# A nanobody against a PBECR2 nuclease fold protein

The target is a PBECR2 nuclease fold domain-containing protein from Vibrionaceae, possibly just one domain of it, and the binder is a 115-residue nanobody.

Target sequence: MISEVKGQRNWQDYGLKDLREINQDLHLPFPKELKKAESIEDAIALVAEVFSLLPDDDFVAIDCCIGQLIVQRNNIEHIVEKRNDARERYAPHALATIKNPFEVWEVMYEKEERRYAFIGLFAQKRQMLVIVSIQKDNVLWNFMHTDKKRLNKHRHGQLIYPTAEKQKAANE

Starting nanobody: EVQLVESGGGLVQAGESLRLSCAASGSLSSFRYMGWYRQPPGKQREGVAAINSGGSTLYAESVKGRFAISKANAKNTVYLQMNSLRPEDTAVYYCKVVDGLKAYWGQGTQVTVSS

The two are predicted to dock like this:
């Protein structure tokens, strides 16, 4: 397992707000979380269904602000394997975050690996982090529901979305 | 500043349809999405549908399959087609635009569905 490089330029260095200070009107009002699946097999099937990954296909492509994001069937299991987390409940939020992120960061990892971190804000207690592997040609690596305090820690590296020009306009 | 004007509300019978429209005036420099919310009598405002610049849509579970949101690309206008209306759809419907870190709301249009 590799870790994020420490000391990367973060949201405070960019002059951005703490997520806890973001106006609630900027939060997506849906989706709602799903019920916990009864088994890991059911959890995998549920996540695949949310992403429209057909039973006969090994992957599906989703258009988003980085181009195409690839969801591979064989990557779903490790996302949902911790049954106490029951991450499949938040698969719809992961899809919504891919399609309408609050921010996207390109984060440097050890061994010169890079990943995108998509930040999703919702009108609920849990928010969304989606991790995309750049080295594997923009493959969905992980997603997890989390709180805003923890989500702030992932806001570092290079801010890809919104672009620097749009950030100036939005913050003025 | 951005101004939003909703139209198309009214009184209809259960099972009938209505089409709401929302026109945004002004400049949208960092457009994120437009959407519809509703506030039923005595209840909190809730999200109904949203559409982003690329045409991707999101719906509340209570309206999936009955309501359809669409966008007129050239006019900064969104529509909400409401089919198979039910008495519980009765609400003031509000349009919202999210542009960067700013949200703009319309004044609302009343939809009343009688049984």
């Amino acid at each position: 397992m590799i870790s994020e490089v420490k000391g990367q330029r973060n949201w405070q260095d960019y002059g951005l707000k703490d997520l806890r200070e973001i106006n609630q009107d900027l939060h997506l009002p849906f989706p709602k979380e799903l019920k916990k699946a009864e088994s890991i097999e059911d959890a995998i099937a549920l996540v695949a269904e949310v992403f429209s990954l057909l039973p006969d296909d090994d992957f599906v492509a989703i258009d988003c602000c980085i181009g195409q994001l690839i969801v591979q069937r064989n990557n779903i299991e490790h996302i949902v394997e911790k049954r106490n987390d029951a991450r499949e409940r938040y698969a719809p939020h992961a899809l919504a975050t891919i399609k309408n992120p609050f921010e996207v960061w390109e984060v440097m990892y050890e061994k010169e690996e890079r990943r995108y971190a998509f930040i999703g804000l919702f009108a609920q207690k849990r928010q969304m982090l989606v991790i995309v592997s750049i080295q594997k040609d923009n493959v969905l690596w992980n997603f997890m529901h989390t709180d805003k305090k923890r989500l702030n820690k992932h806001r570092h590296g290079q801010l890809i979305y919104p672009t620097a020009e749009k950030q100036k306009a939005a913050n003025e | 500043e951005v101004q939003l004007v909703e139209s198309g509300g009214g009184l209809v019978q259960a099972g009938e349809s209505l089409r709401l429209s929302c026109a945004a005036s002004g400049s949208l420099s960092s457009f994120r999405y437009m959407g519809w919310y509703r506030q039923p009598p005595g209840k909190q405002r809730e999200g109904v549908a949203a559409i982003n610049s690329g045409g991707s849509t999101l719906y509340a579970e209570s309206v999936k399959g009955r309501f359809a949101i669409s966008k007129a690309n050239a006019k900064n206008t969104v529509y909400l087609q409401m089919n198979s209306l039910r008495p519980e759809d009765t609400a003031v419907y509000y349009c919202k635009v999210v542009d960067g870190l700013k949200a703009y709301w319309g004044q609302g249009t009343q939809v009343t569905v009688s049984s």

The site takes in the target's Asp25 and Leu26, the loop that follows them, the stretch from Lys99 to Phe102, and residues near the C-terminus. Numbering is sequential along each chain, not by an antibody scheme. Every structure and every change in binding here is computed, and none has been checked by experiment.

Each round applies one or two swaps to the reference, the best design so far.

## Contacts from the three CDRs

Round 1. The binder's Ser30 and Asn52 hydrogen-bond to the backbone of target Lys166 and Lys99, respectively. Claim: S30D with N52I is predicted to bind better than the starting design. Agree or disagree?

Result: Agree, far better, and this becomes the reference. Asp30 forms a salt bridge with target Lys166 and a hydrogen bond to Tyr161, which binder Arg32 now reaches too. Ile52 rests on target Leu28 and Asn100. Charge pairing and nonpolar packing may both contribute.

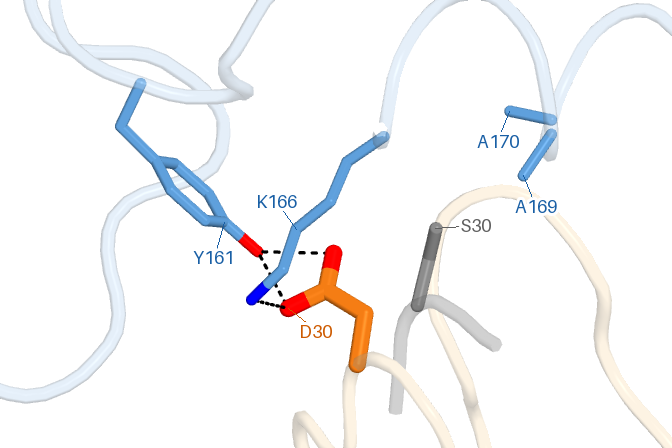
S30D near target Tyr161 and Lys166, with the old side chain gray, the new one orange and target residues blue. The close-ups each come from a single predicted structure, whose polar contacts are dashed; the text goes by what most predictions agree on, which may be fewer bonds.

Round 2. Binder Ser56 hydrogen-bonds to target Lys99, and binder Leu101 lies against target Leu26, Phe102 and Ala170. Is S56R with L101M predicted to be stronger than the reference?

Result: No, much weaker. The model cannot place this variant reliably, so no contacts explain the loss. Repulsion between arginine and the target's lysine is one possibility.

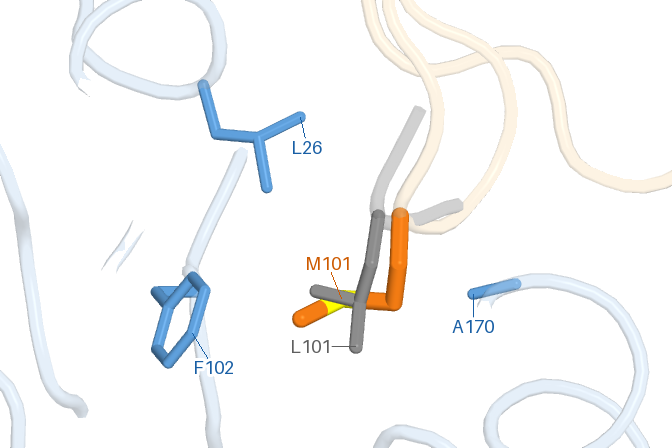
L101M with target Leu26, Phe102 and Ala170.

Round 3. Binder Ala103 sits against target Asp25. Would A103G be expected to hurt the binder's grip?

Result: Yes, predicted binding weakens sharply. Glycine hardly reaches target Asp25. Removing the methyl group probably costs a snug contact and may loosen CDR3.

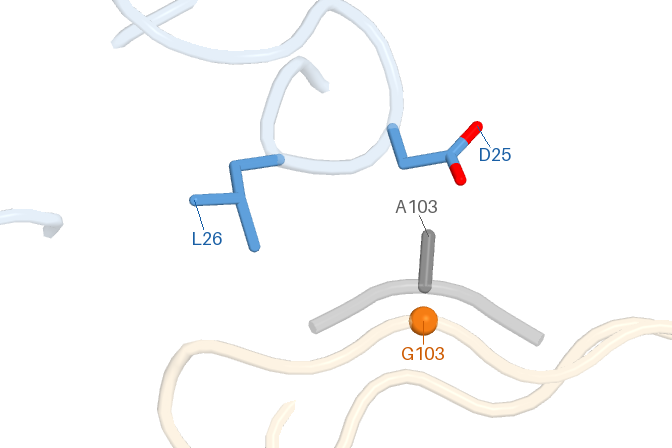
A103G beside target Asp25 and Leu26.

## CDR2 and the target's Pro29–Phe30 loop

Round 4. Binder Ala50 touches target Phe30. Does A50V leave predicted binding increased, decreased or unchanged?

Result: Increased, and the swap joins the reference. Val50 now leans on target Pro29. Its compact, branched side chain probably fills this nonpolar spot better.

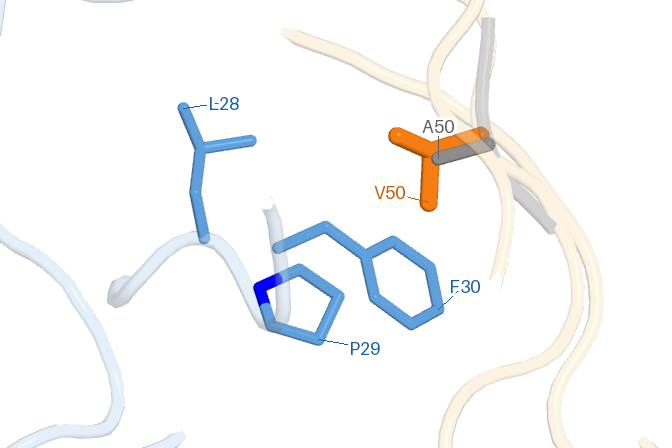
A50V with target Leu28, Pro29 and Phe30.

Round 5. Binder Leu58 packs against target Phe30, which binder Tyr59 only grazes. After L58F and Y59E, does predicted binding go down?

Result: Yes, it goes down. Phe58 spreads over target Phe30, Pro31 and Ala96, while Glu59 stays peripheral. The broader contact brings no net gain, and the contacts do not show why.

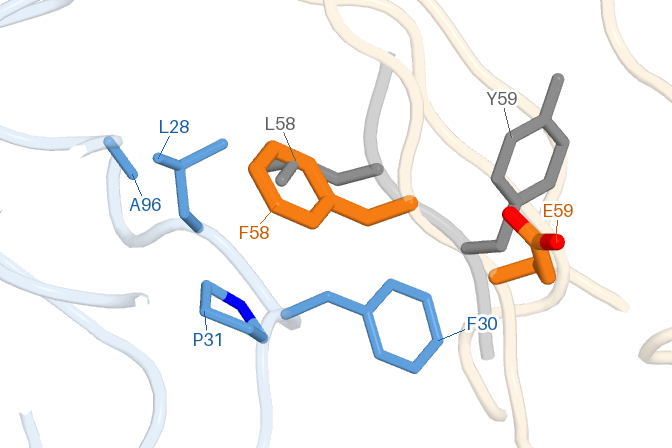
L58F and Y59E near target Phe30, Pro31 and Ala96.

## Around the target's Asn100 and Phe102

Round 6. Binder Arg32 hydrogen-bonds to the backbone of target Phe102 and lies on that residue and Tyr161. Binder Ser53 hydrogen-bonds to target Asn100. Claim: R32N with S53D improves predicted binding. Agree or disagree?

Result: Disagree; it is far worse. Asn32 bonds to target Asn100 and Tyr161 but loses Phe102, Asp53 makes little contact, and binder Asp30 loses its salt bridge. Asparagine may be too short to replace arginine.

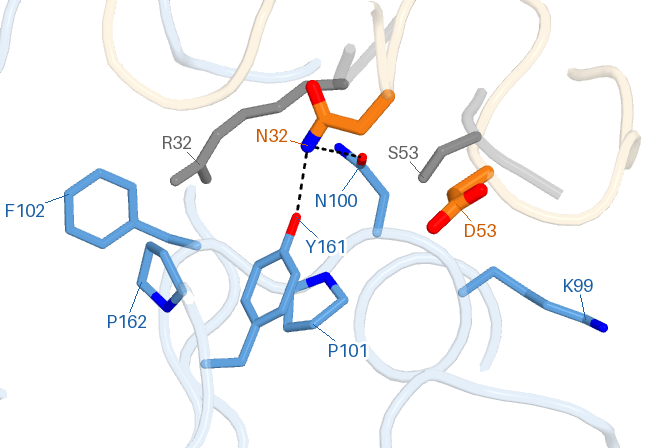
R32N and S53D with target Asn100, Phe102 and Tyr161.

Round 7. Next to binder Arg32, Tyr33 covers target Leu28 and hydrogen-bonds to the backbone of Asp25 and His27. Is R32Y with Y33F a stronger binder in the model?

Result: No, about equivalent, so the reference stays. Tyr32 packs along target Asn100 to Phe102 and bonds to the backbone there, while Phe33 lies along target Leu26 to Leu28. These gains may offset Phe33's missing hydrogen bonds and binder Asp30's lost bond to target Tyr161.

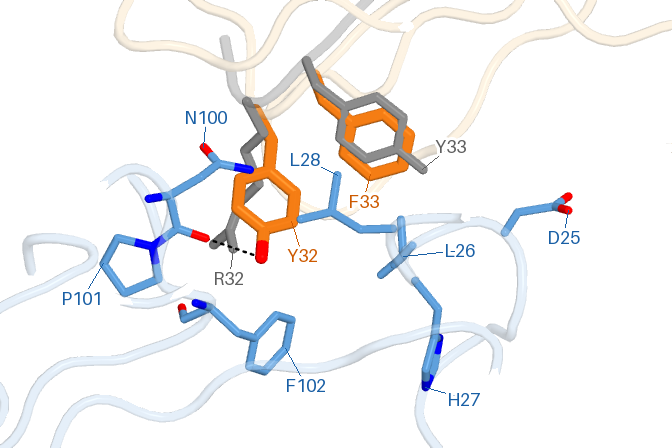
R32Y and Y33F with target Leu26 to Leu28 and Asn100 to Phe102.

Round 8. Binder Arg32 spans target Phe102 and Tyr161, and binder Ile52 now rests on target Lys99 and Asn100. Would R32Y with I52N hurt the predicted grip?

Result: Yes, badly. Asn52 hydrogen-bonds to both of those target neighbors, but Tyr32 finds no lasting contact and binder Asp30's salt bridge disappears. Tyrosine's fit at 32 seems to depend on the residues around it.

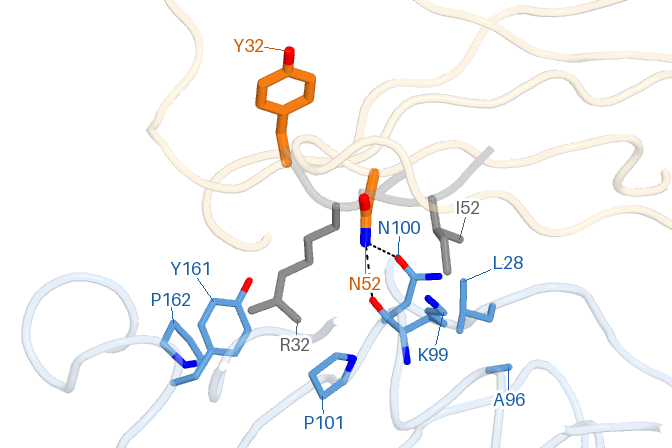
I52N and R32Y with target Lys99, Asn100 and Tyr161.

## CDR2 and the base of CDR3

Round 9. Binder Val50 meets target Pro29, and binder Tyr59 just brushes target Phe30. Classify the predicted effect of V50M with Y59V as increased, decreased or unchanged binding.

Result: Decreased, by a wide margin. Met50 reaches target Pro29 and Phe30, Val59 stays marginal, and binder Ile52 loses target Lys99. Methionine may crowd the loop, although both weakened variants also lack Tyr59 in this round and round 5, so that residue could be supporting CDR2.

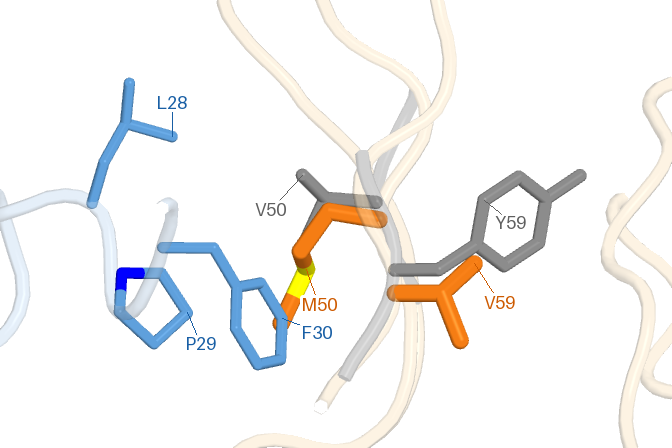
V50M and Y59V beside target Pro29 and Phe30.

Round 10. Binder Ile52 contacts target Lys99 and Asn100, while binder Lys96 presses on target Asp25 and bonds to its backbone. Does predicted binding fall with I52V and K96R?

Result: Yes, steeply. Both swaps are chemically conservative, yet no dependable pose emerges, and the cause stays open.

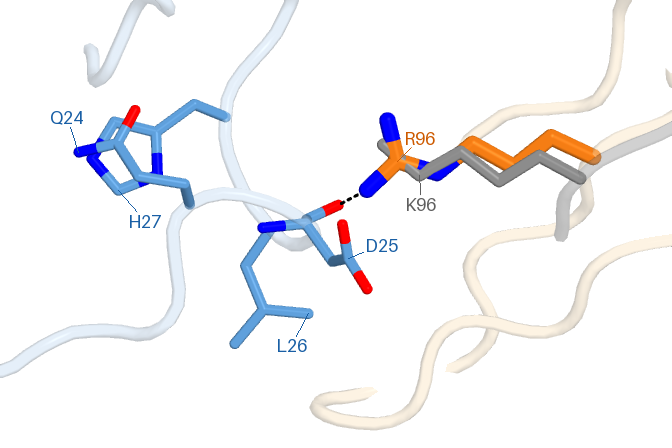
K96R with target Gln24 to His27.

Round 11. Binder Ile52 and Ala103 lie against target Lys99–Asn100 and Asp25, respectively. Claim: I52N with A103G is predicted to beat the reference. Agree or disagree?

Result: Disagree; it is much worse. Asn52 bonds to the backbone of target Lys99, Gly103 scarcely meets target Asp25, and several CDR1 contacts go. A103G was costly alone, so this says little about I52N.

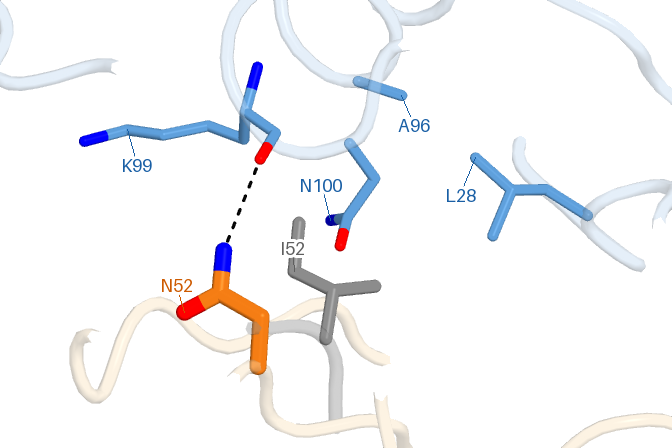
I52N with target Leu28, Lys99 and Asn100.

## CDR1 and its neighboring loops

Round 12. Binder Asp30 holds target Tyr161 and Lys166, and binder Arg32 holds target Phe102 and Tyr161. Is D30Y with R32Y predicted to be stronger?

Result: No, far weaker. Both tyrosines only skim the target. A neutral ring cannot replace the salt bridge, which is probably part of the loss.

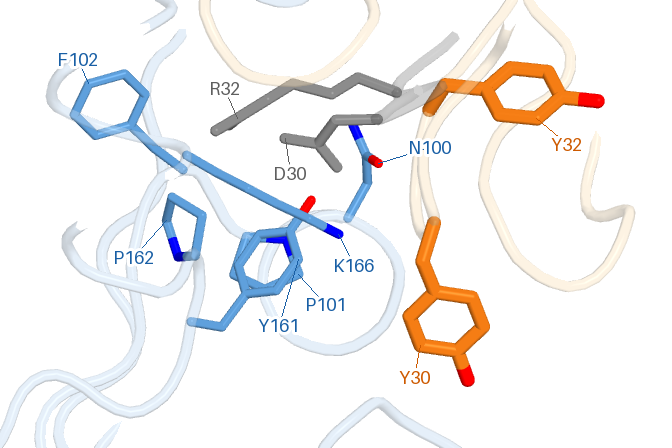
D30Y and R32Y with target Phe102, Tyr161 and Lys166.

Round 13. Binder Ile52 packs against target Lys99 and Asn100, and binder Lys102 bonds to the backbone of target Glu172. Would I52N with K102R be expected to hurt binding?

Result: Yes, the predicted loss is large. Asn52 again bonds to target Lys99's backbone, while Arg102 loses the bond to target Glu172. All three I52N variants fare poorly, suggesting a preference for isoleucine, though each carries a second swap.

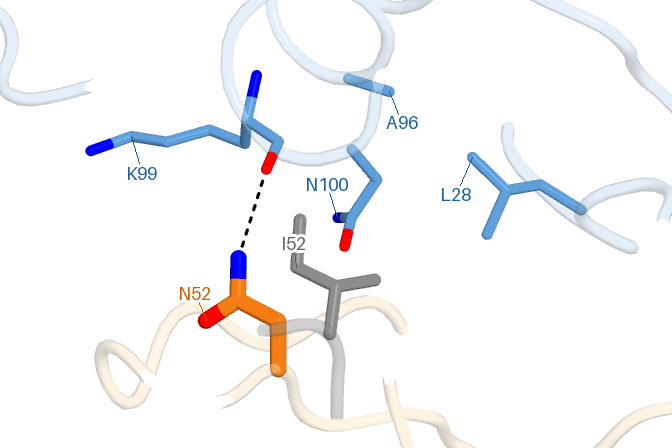
I52N near target Ala96, Lys99 and Asn100.

Round 14. Binder Arg32 lies across target Phe102 and Tyr161, and binder Ser53 bonds to target Asn100. With R32S and S53N, is predicted binding increased, decreased or unchanged?

Result: Greatly decreased. Neither new side chain makes much contact, and binder Asp30 loses its salt bridge. As in round 6, a short residue at 32 may leave CDR1 poorly seated.

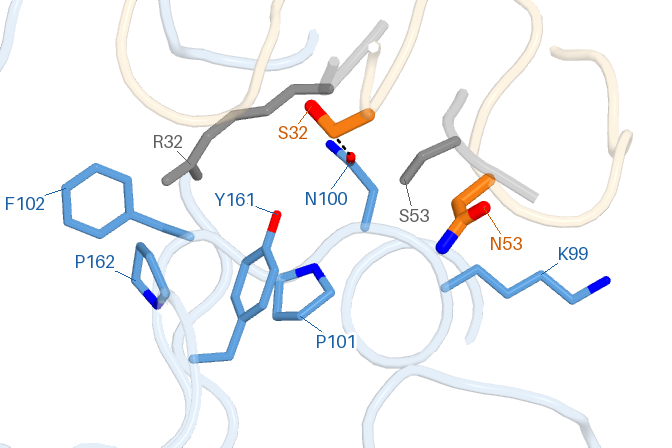
R32S and S53N with target Lys99, Asn100, Phe102 and Tyr161.

Round 15. Binder Tyr33 covers target Leu28 and bonds to the backbone of Asp25 and His27, while binder Ser53 bonds to target Asn100. Do Y33W and S53N send predicted binding down?

Result: No, it goes up, and both swaps enter the reference. Trp33 covers target Leu28 and Pro29, while Asn53 hardly engages. Binder Lys96 gains a salt bridge with target Asp25, and binder Arg32 a bond to target Pro101's backbone. The larger ring is a plausible cause, but it is not tested alone.

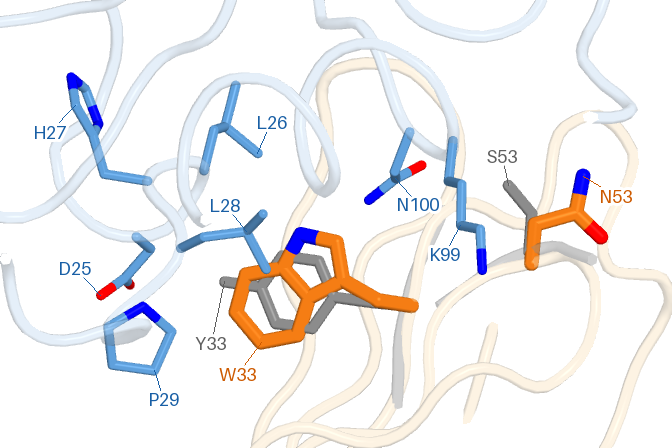
Y33W and S53N with target Leu28, Pro29, Lys99 and Asn100.

Round 16. Binder Trp33 lies over target Leu28 and Pro29. Claim: W33T gives better predicted binding. Agree or disagree?

Result: Disagree; it is far worse. Threonine barely reaches target Leu28, and binder Asp30 loses target Tyr161. This single swap suggests that the nonpolar patch needs a large side chain over it.

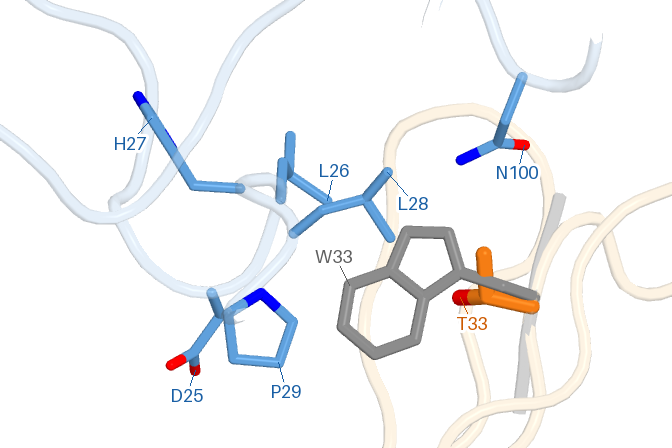
W33T beside target Leu28, Pro29 and Asn100.

## The tip of CDR3

Round 17. Binder Gly100 has no consistent contact, and binder Lys102 bonds to the backbone of target Glu172. Is G100P with K102W predicted to be stronger?

Result: No, weaker. Pro100 meets target Pro162, but Trp102 only grazes target Leu26, and binder Asp30 loses target Tyr161. The lost lysine bond or a stiffer loop could be responsible.

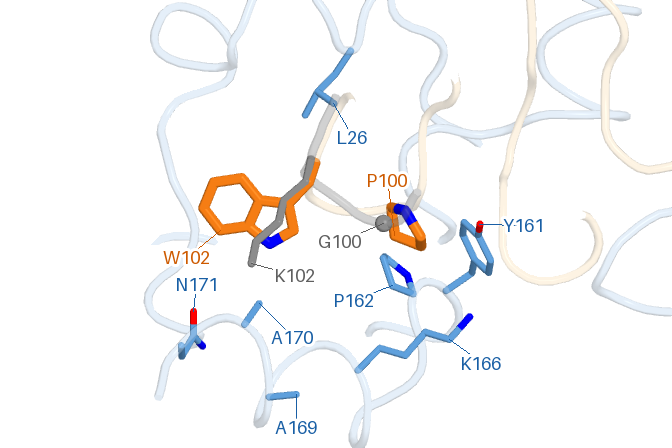
G100P and K102W near target Leu26, Pro162 and Ala170.

## What this target wants

The best design comes from round 15 and carries S30D, Y33W, A50V, N52I and S53N. It is predicted to bind far better than the start, with a confidently modelled interface.

Final nanobody: EVQLVESGGGLVQAGESLRLSCAASGSLSDFRWMGWYRQPPGKQREGVAVIINGGSTLYAESVKGRFAISKANAKNTVYLQMNSLRPEDTAVYYCKVVDGLKAYWGQGTQVTVSS

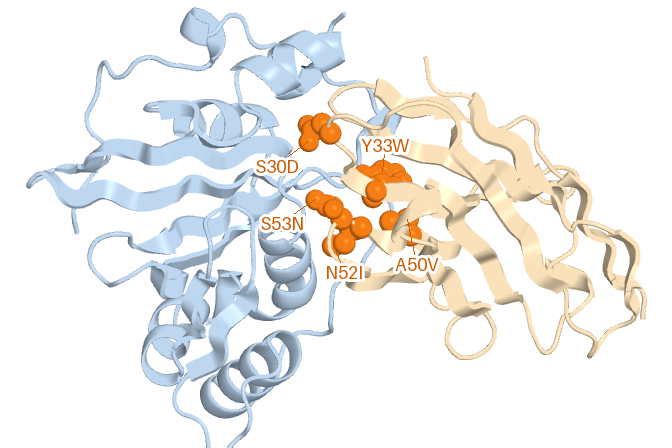
The whole final complex, with the target pale blue, the binder pale orange and the side chains that differ from the start as orange spheres.

The predictions favor nonpolar cover for the target's Leu28–Phe30 loop: a large aromatic at binder position 33, valine at 50 and leucine at 58. They also favor isoleucine at binder position 52, against target Lys99 and Asn100.

On one flank, the favored design pairs binder Asp30 with target Lys166 and lays binder Arg32 across target Phe102 and Tyr161. On the other, binder Lys96, Ala103 and Trp105 surround target Asp25, while binder Leu101 fits among target Leu26, Phe102 and Ala170.

The clearest swaps to avoid are threonine at binder position 33 and glycine at 103. Paired swaps also caution against short side chains at 32, asparagine at 52 and replacing Tyr59 or Lys102. Many weaker variants disturb binder Asp30 even when the swap lies elsewhere, so a new contact is best judged by what the rest of the interface keeps.